Scientist: The target is an ArsR family transcriptional regulator from Paenibacillus sp. 1011MAR3C5.

Target sequence: MVEYIDDNEQLDRIFHALSDGTRREMLKLMAERERTVSELAEPFAMSLAAASKHVKVLEHAGLLHRTVQGRTHHCRLESDTMAQAMKWLKFYERIWTASFDALERELMGGLSEDE

Starting binder: SYEREQDARATALLLIVFIPGMEALAEIVEMVKAGASRDELLRALERATRDFIRDFAVAEGYAQSPELRRIFARIWNTSMRRFPRLKELIEARN

The two are predicted to dock like this:
Amino acid sequence: MVEYIDDNEQLDRIFHALSDGTRREMLKLMAERERTVSELAEPFAMSLAAASKHVKVLEHAGLLHRTVQGRTHHCRLESDTMAQAMKWLKFYERIWTASFDALERELMGGLSEDE
Amino acid sequence: SYEREQDARATALLLIVFIPGMEALAEIVEMVKAGASRDELLRALERATRDFIRDFAVAEGYAQSPELRRIFARIWNTSMRRFPRLKELIEARN
């Protein structure tokens, strides 16, 4: 049985996961190639434990897939989730447009009638 | 497949463009409400625009499927129209 995950919940998880600059950089590294947790930790001079916490957040959001070979954890982009995310790009596109609308509206509210 | 893998990269990287971009625009809204100067608003908008252009180009480089490439084109066209409009509105303030 395939369990349905609410689109709004998945979008919220992705947003939370990628609100952190370190996690965004980790995802960029995984976009280039599969990485170990140690390799993800190295550029940021952080402990393996700290890196693992970031990886767990990305994994919970469905952004990466983790495999274990011995004691080594390998992380790669979750291709099936990303393929599903194409329809979520339409949701993000609407939010992107709304972000412009909100700022434009705020700026227009400050213009005087005399301009 | 190569196409699917590359499109997954493009999609992931595009999310990295959207989320900090939306946060940057929201921050500028708060700056306007807080009475930030025109120069402060212009600098924040310039940074947001520059970051968008740089990161979007990287993400777009991976896009393969026609449907995904159309999405990228639409987002680019919208953004390149809307960023200059925001700049005009900031410049029009007293």
């Amino acid at each position: 049985m395939v369990e349905y995950i609410d689109d709004n919940e998945q979008l919220d998880r992705i947003f939370h996961a990628l609100s952190d600059g370190t996690r965004r950089e980790m995802l960029k590294l995984m976009a280039e190639r599969e990485r170990t947790v140690s390799e993800l930790a190295e550029p940021f001079a952080m402990s393996l434990a700290a890196a693992s916490k970031h990886v767990k957040v990305l994994e919970h959001a469905g952004l990466l897939h983790r495999t274990v070979q011995g004691r080594t954890h390998h992380c790669r982009l979750e291709s099936d989730t990303m393929a599903q995310a194409m329809k979520w790009l339409k949701f993000y596109e609407r939010i992107w447009t709304a972000s412009f609308d909100a700022l434009e509206r705020e700026l227009m509210g400050g213009l005087s009638e005399d301009e | 497949s190569y196409e699917r893998e590359q499109d997954a990269r493009a999609t992931a990287l595009l999310l990295i463009v959207f989320i900090p971009g939306m946060e940057a625009l929201a921050e500028i809204v708060e700056m306007v409400k807080a009475g930030a100067s025109r120069d402060e608003l212009l600098r924040a908008l310039e940074r947001a625009t520059r970051d968008f252009i740089r990161d979007f180009a990287v993400a777009e480089g991976y896009a393969q499927s026609p449907e995904l490439r159309r999405i990228f084109a639409r987002i680019w066209n919208t953004s390149m129209r809307r960023f200059p409009r925001l700049k005009e509105l900031i410049e029009a303030r007293n």

All structures and binding outcomes here are computed, not measured.

Does the binder mutation P20D weaken or strengthen its grip on the target?

Colleague: It is predicted to strengthen it. In the binder's first helix, proline only rests against the target's R24, whereas aspartate forms salt bridges with R24 and K28. That pairing apparently outweighs the like charge of the target's nearby E25. This mutant becomes the template.

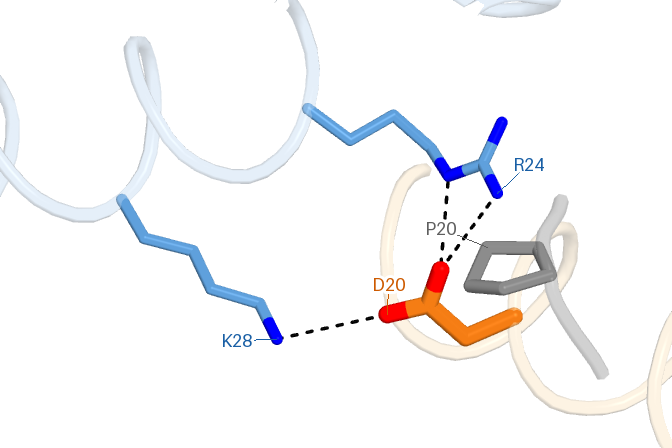
P20D beside target R24 and K28, with the old side chain gray, the new one orange and target residues blue. These views use one predicted model apiece and draw its polar contacts as dashes; the text counts only contacts that most of the models share.

Scientist: What do I16Q and R82S together do to the association?

Colleague: They weaken it greatly in the prediction. I16 lies against the target's R24, L27 and K28, but glutamine reaches only R24. In the third helix, serine keeps target F100 but loses the salt bridges to D101 and E104. This mutant alone can't apportion the blame.

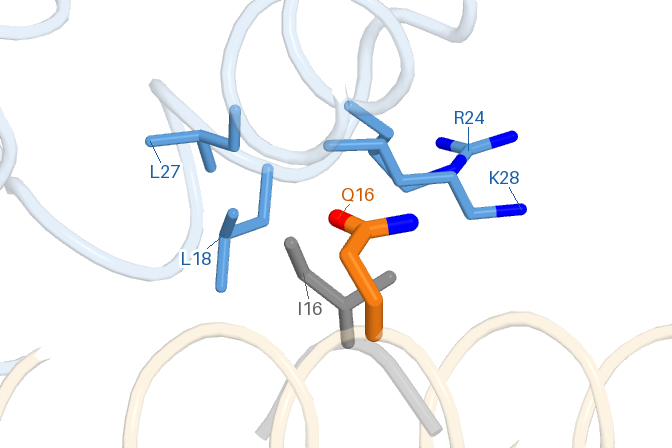
I16Q with target L18, R24, L27 and K28.

Scientist: Should A8M be avoided?

Colleague: Yes, predicted binding drops. Alanine, early in the first helix, meets the target's S79 and M82. Methionine adds L77 and E78, while the binder's T11 loses target M82. Perhaps the longer side chain crowds a close fit.

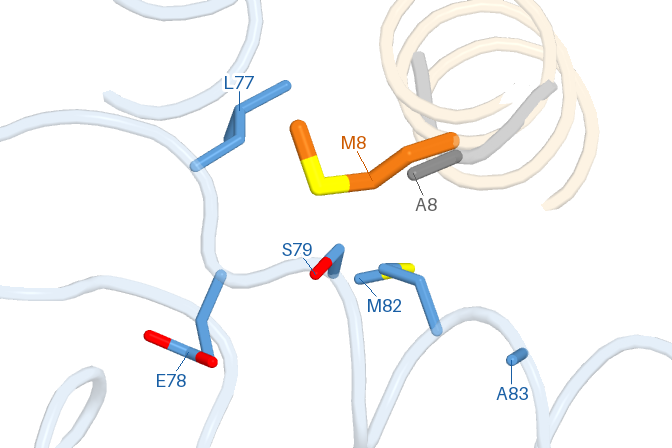
A8M with target L77, E78, S79, M82 and A83.

Scientist: Is the mutant with I16V and I19V worse than the template?

Colleague: No, it is predicted to bind better, and becomes the template. V16 retains the target's R24, L27 and K28, and V19 retains L18, R24 and Y92. Both stay hydrophobic while shrinking, which may ease the fit, but the contacts don't explain the gain or show which mutation supplies it.

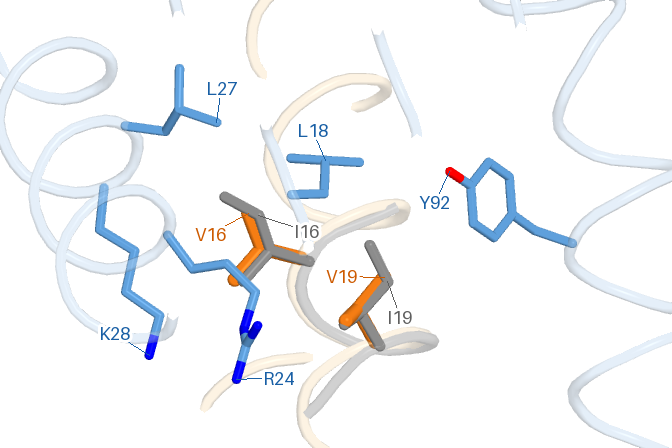
I16V and I19V with target L18, R24, L27, K28 and Y92.

Scientist: Does V29I loosen or tighten the grip?

Colleague: Neither, the predicted grip is essentially unchanged. Farther along the first helix, valine touches the target's L103. Isoleucine also reaches A102, to no evident benefit, so valine stays.

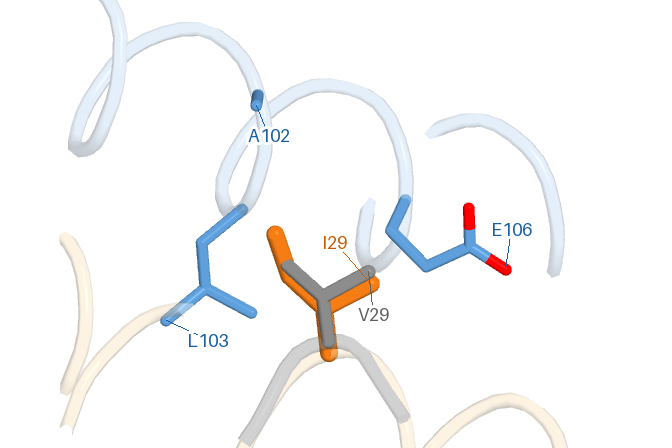
V29I with target A102, L103 and E106.

Scientist: Do R9F and L68W weaken or strengthen the association?

Colleague: They weaken it sharply in the model. Phenylalanine keeps the target's L77 but cannot make arginine's hydrogen bond to the A31 backbone. In the third helix, tryptophan extends leucine's contact with target M86 to M82. The lost bond or the added bulk could be responsible.

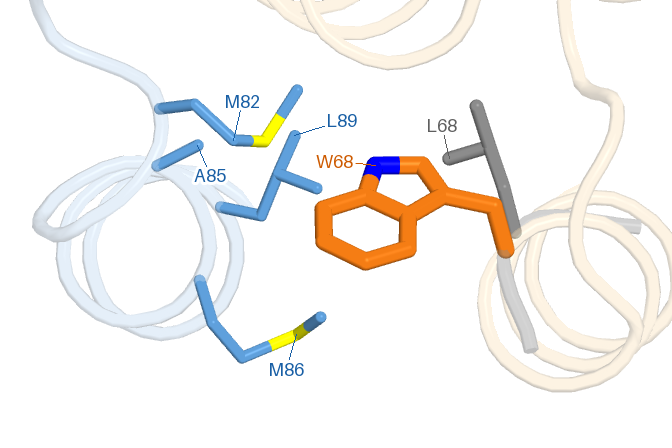
L68W with target M82, A85, M86 and L89.

Scientist: Is V32T one to avoid?

Colleague: Not necessarily; it's predicted to be neutral. Late in the first helix, the similarly shaped threonine meets the target's E106 just as valine does. The template stays.

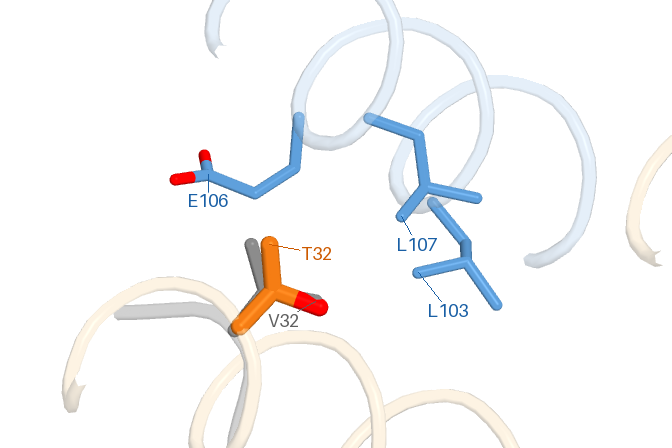
V32T with target L103, E106 and L107.

Scientist: Does F18L bind worse than the template?

Colleague: No, the predictions are about equal. Leucine gives up the target's E93 but still lies against Y92 and W96, so this first-helix position seems to manage without a ring. F18 is retained.

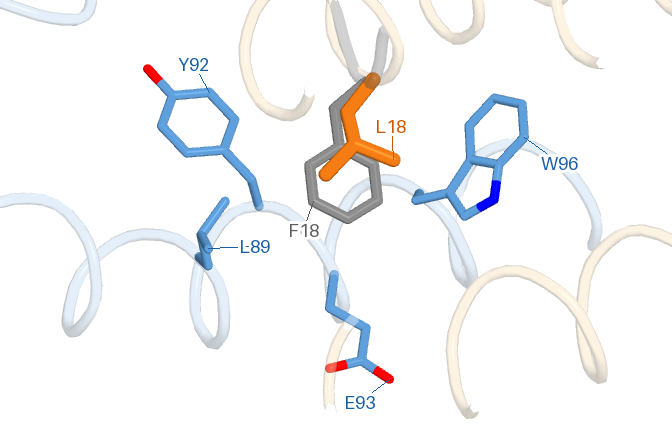
F18L with target L89, Y92, E93 and W96.

Scientist: How does V16Q affect the grip?

Colleague: The predicted grip is far weaker. Glutamine loses the target's L27 and K28, keeping only R24. Leucine and the stems of arginine and lysine offer a greasy surface, which probably suits a polar amide poorly. This suggests glutamine could also account for the drop with I16Q and R82S.

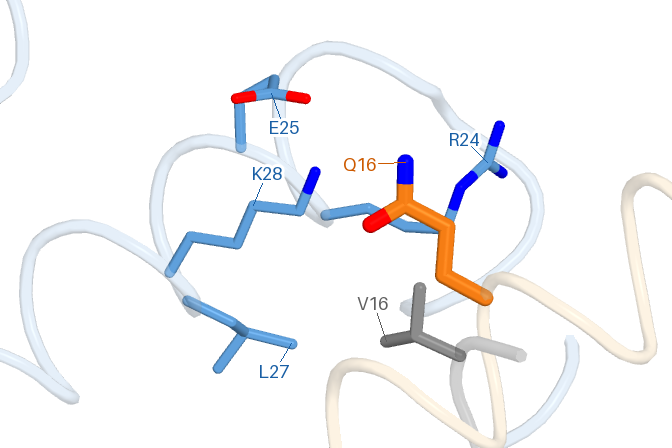
V16Q with target R24, E25, L27 and K28.

Scientist: Do T11Y and V19D weaken or strengthen the association?

Colleague: The computed association is much weaker. In the first helix, tyrosine keeps threonine's contact with target L89 and trades A85 for M82, A83 and M86. Aspartate gains a salt bridge to target R24 and a hydrogen bond to Y92, but loses L18. Crowding at 11 or burying a charge at 19 might outweigh those gains.

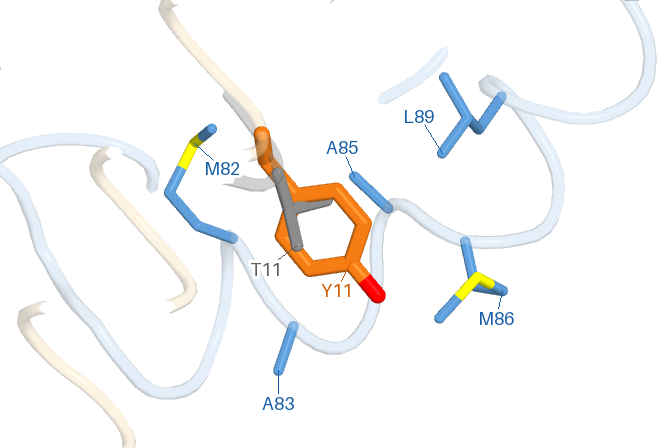
T11Y with target M82, A83, A85, M86 and L89.

Scientist: Should R82K be avoided?

Colleague: Not necessarily; predicted binding holds level. Lysine keeps the target's F100 and the salt bridge to D101, while the binder's R85 takes over target E104. The template is unchanged.

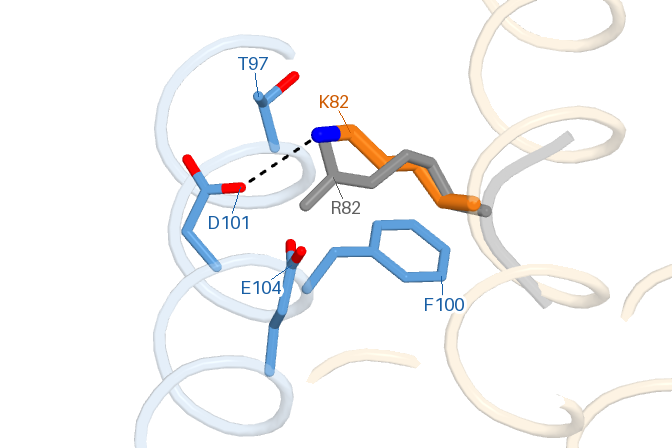
R82K with target T97, F100, D101 and E104.

Scientist: Is V19A with L68R worse than the template?

Colleague: No, it is modelled as equivalent, and isn't carried forward. Alanine loses the target's Y92 and only grazes L18 and R24. Arginine meets target M86 as leucine does, presumably through its stem. Full packing at 19 seems dispensable, at least in this pairing.

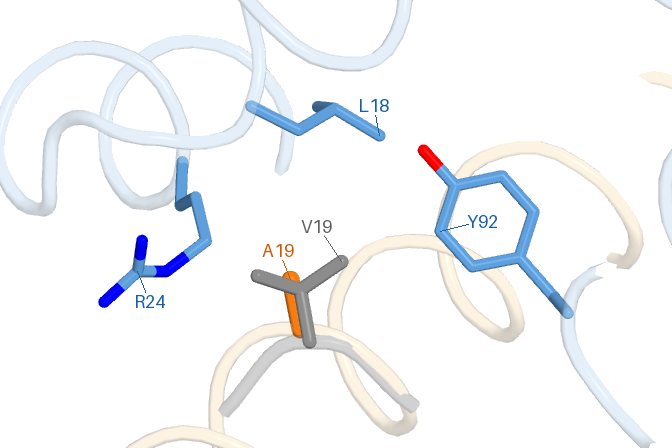
V19A with target L18, R24 and Y92.

Scientist: Does V16Q with F52I weaken or strengthen the grip?

Colleague: It is predicted to weaken it greatly. Glutamine again loses the target's L27 and K28, while isoleucine in the second helix keeps phenylalanine's contact with target W96. V16Q alone causes a large drop, so F52I is hard to judge.

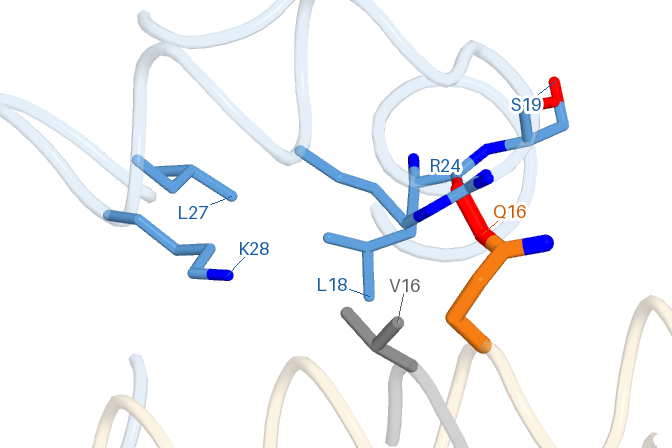
V16Q with target L18, S19, R24, L27 and K28.

Scientist: What happens to the association with V16N and V19A?

Colleague: It falls steeply in the prediction. Asparagine hydrogen-bonds to the target's R24 backbone and touches L27, but loses K28. Alanine retains only target L18. Since V19A is tolerated alongside L68R, polarity at 16 is the likelier cause.

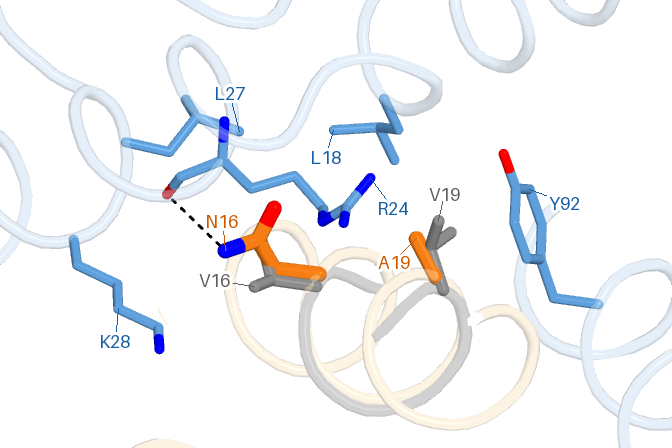
V16N and V19A with target L18, R24, L27, K28 and Y92.

Scientist: Should V16D with R82L be avoided?

Colleague: Yes, predicted binding drops a long way. Aspartate exchanges valine's packing on target R24, L27 and K28 for a salt bridge with K28. Leucine keeps target F100 but cannot pair with D101 or E104. Given the other polar residues at 16, I suspect the aspartate.

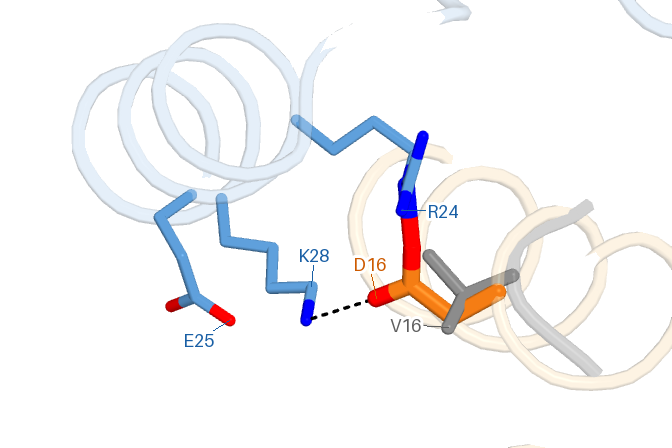
V16D with target R24, E25 and K28, the old binder laid onto the new pose.

Scientist: Is R82L alone worse than the template?

Colleague: No, it is predicted to be equivalent, so R82 stays. Leucine still meets the target's F100, and the binder's R85 picks up target E104, perhaps offsetting the lost salt bridges. That points to V16D as the problem in the previous mutant.

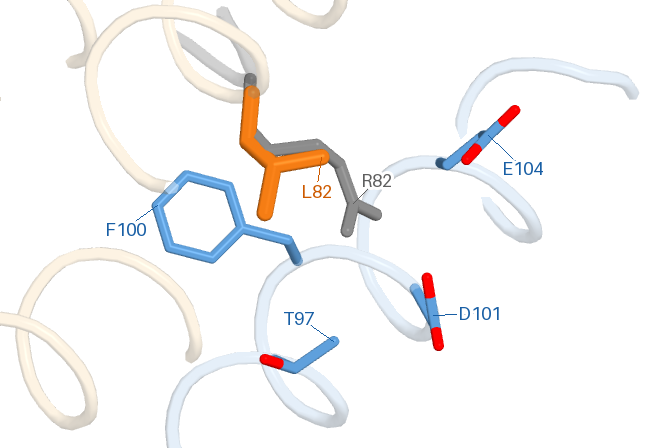
R82L with target T97, F100, D101 and E104.

Scientist: Do D55Y and I75L loosen or tighten the grip?

Colleague: They loosen it, by prediction. In the second helix, aspartate's salt bridge with target K28 gives way to a glancing tyrosine contact. In the third, position 75 shifts from target E93 to W96. The lost charge pair is a plausible cause, but neither mutation is isolated.

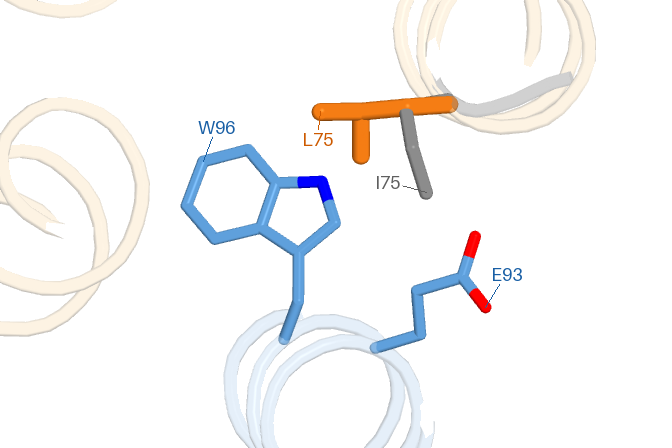
I75L with target E93 and W96.

Scientist: Do L14F and Y62F weaken or strengthen the association?

Colleague: Neither, in the model. F14 in the first helix adds the target's Y92 to leucine's contact with L89. Y62 in the second only brushes target A31 and E32, and phenylalanine has no stable contact, so little seems at stake there. The template stands.

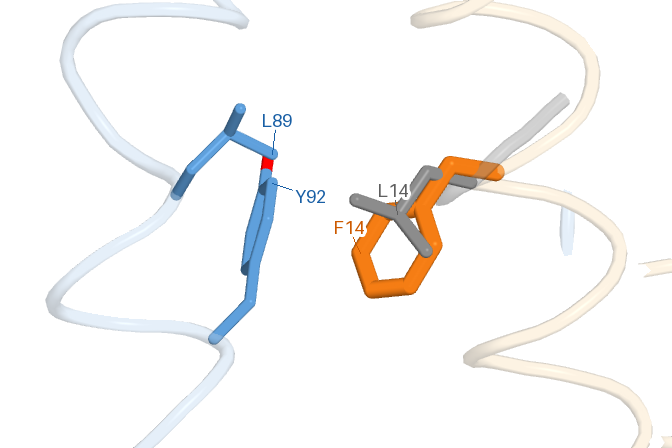
L14F with target L89 and Y92.

Scientist: Should D20P be avoided?

Colleague: Yes, predicted binding falls sharply. Proline still touches the target's R24, but the salt bridges to R24 and K28 disappear. Aspartate thus appears to matter with the valines at 16 and 19 as well.

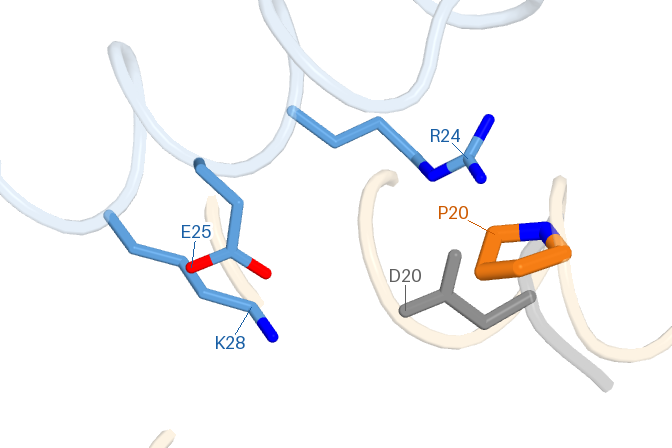
D20P with target R24, E25 and K28.

Scientist: Which design comes out best?

Colleague: The template carrying P20D, I16V and I19V. It is predicted to bind far better than the start, with a confidently modelled interface.

Final binder: SYEREQDARATALLLVVFVDGMEALAEIVEMVKAGASRDELLRALERATRDFIRDFAVAEGYAQSPELRRIFARIWNTSMRRFPRLKELIEARN

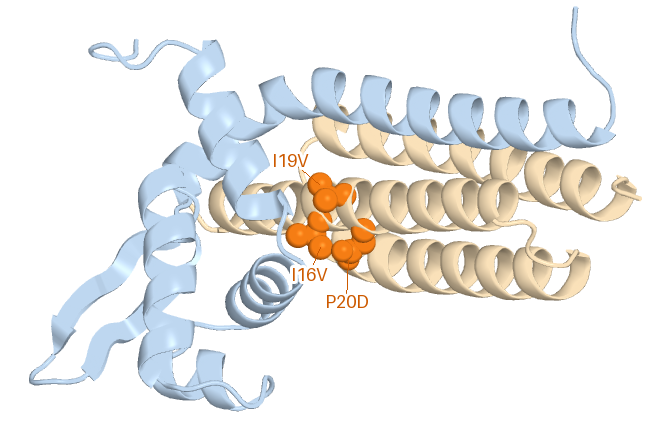
The final complex, with the target pale blue, the binder pale orange and side chains that differ from the start as orange spheres.

Scientist: So what does this target want from a binder?

Colleague: The predictions favor a compact hydrophobic residue at binder position 16, against target R24, L27 and K28, and aspartate at 20 to pair with R24 and K28. Every mutant with glutamine, asparagine or aspartate at 16 fares much worse, as does restoring proline at 20. They also favor a small nonpolar residue at 19, and alanine over methionine at 8.

Binder R9 and D55 look worth keeping, and T11Y, V19D, L68W and I75L call for caution, though all that evidence comes from paired mutations. Binder L25, F83, L86 and L89 supply hydrophobic packing along the target's helix from W96 to M108, but their preferences are untested. Positions 18, 29, 32 and 82 tolerate the single substitutions tried. Overall, the predictions favor a snug nonpolar fit with complementary charge beside it, and extra contacts alone are no sign of improvement.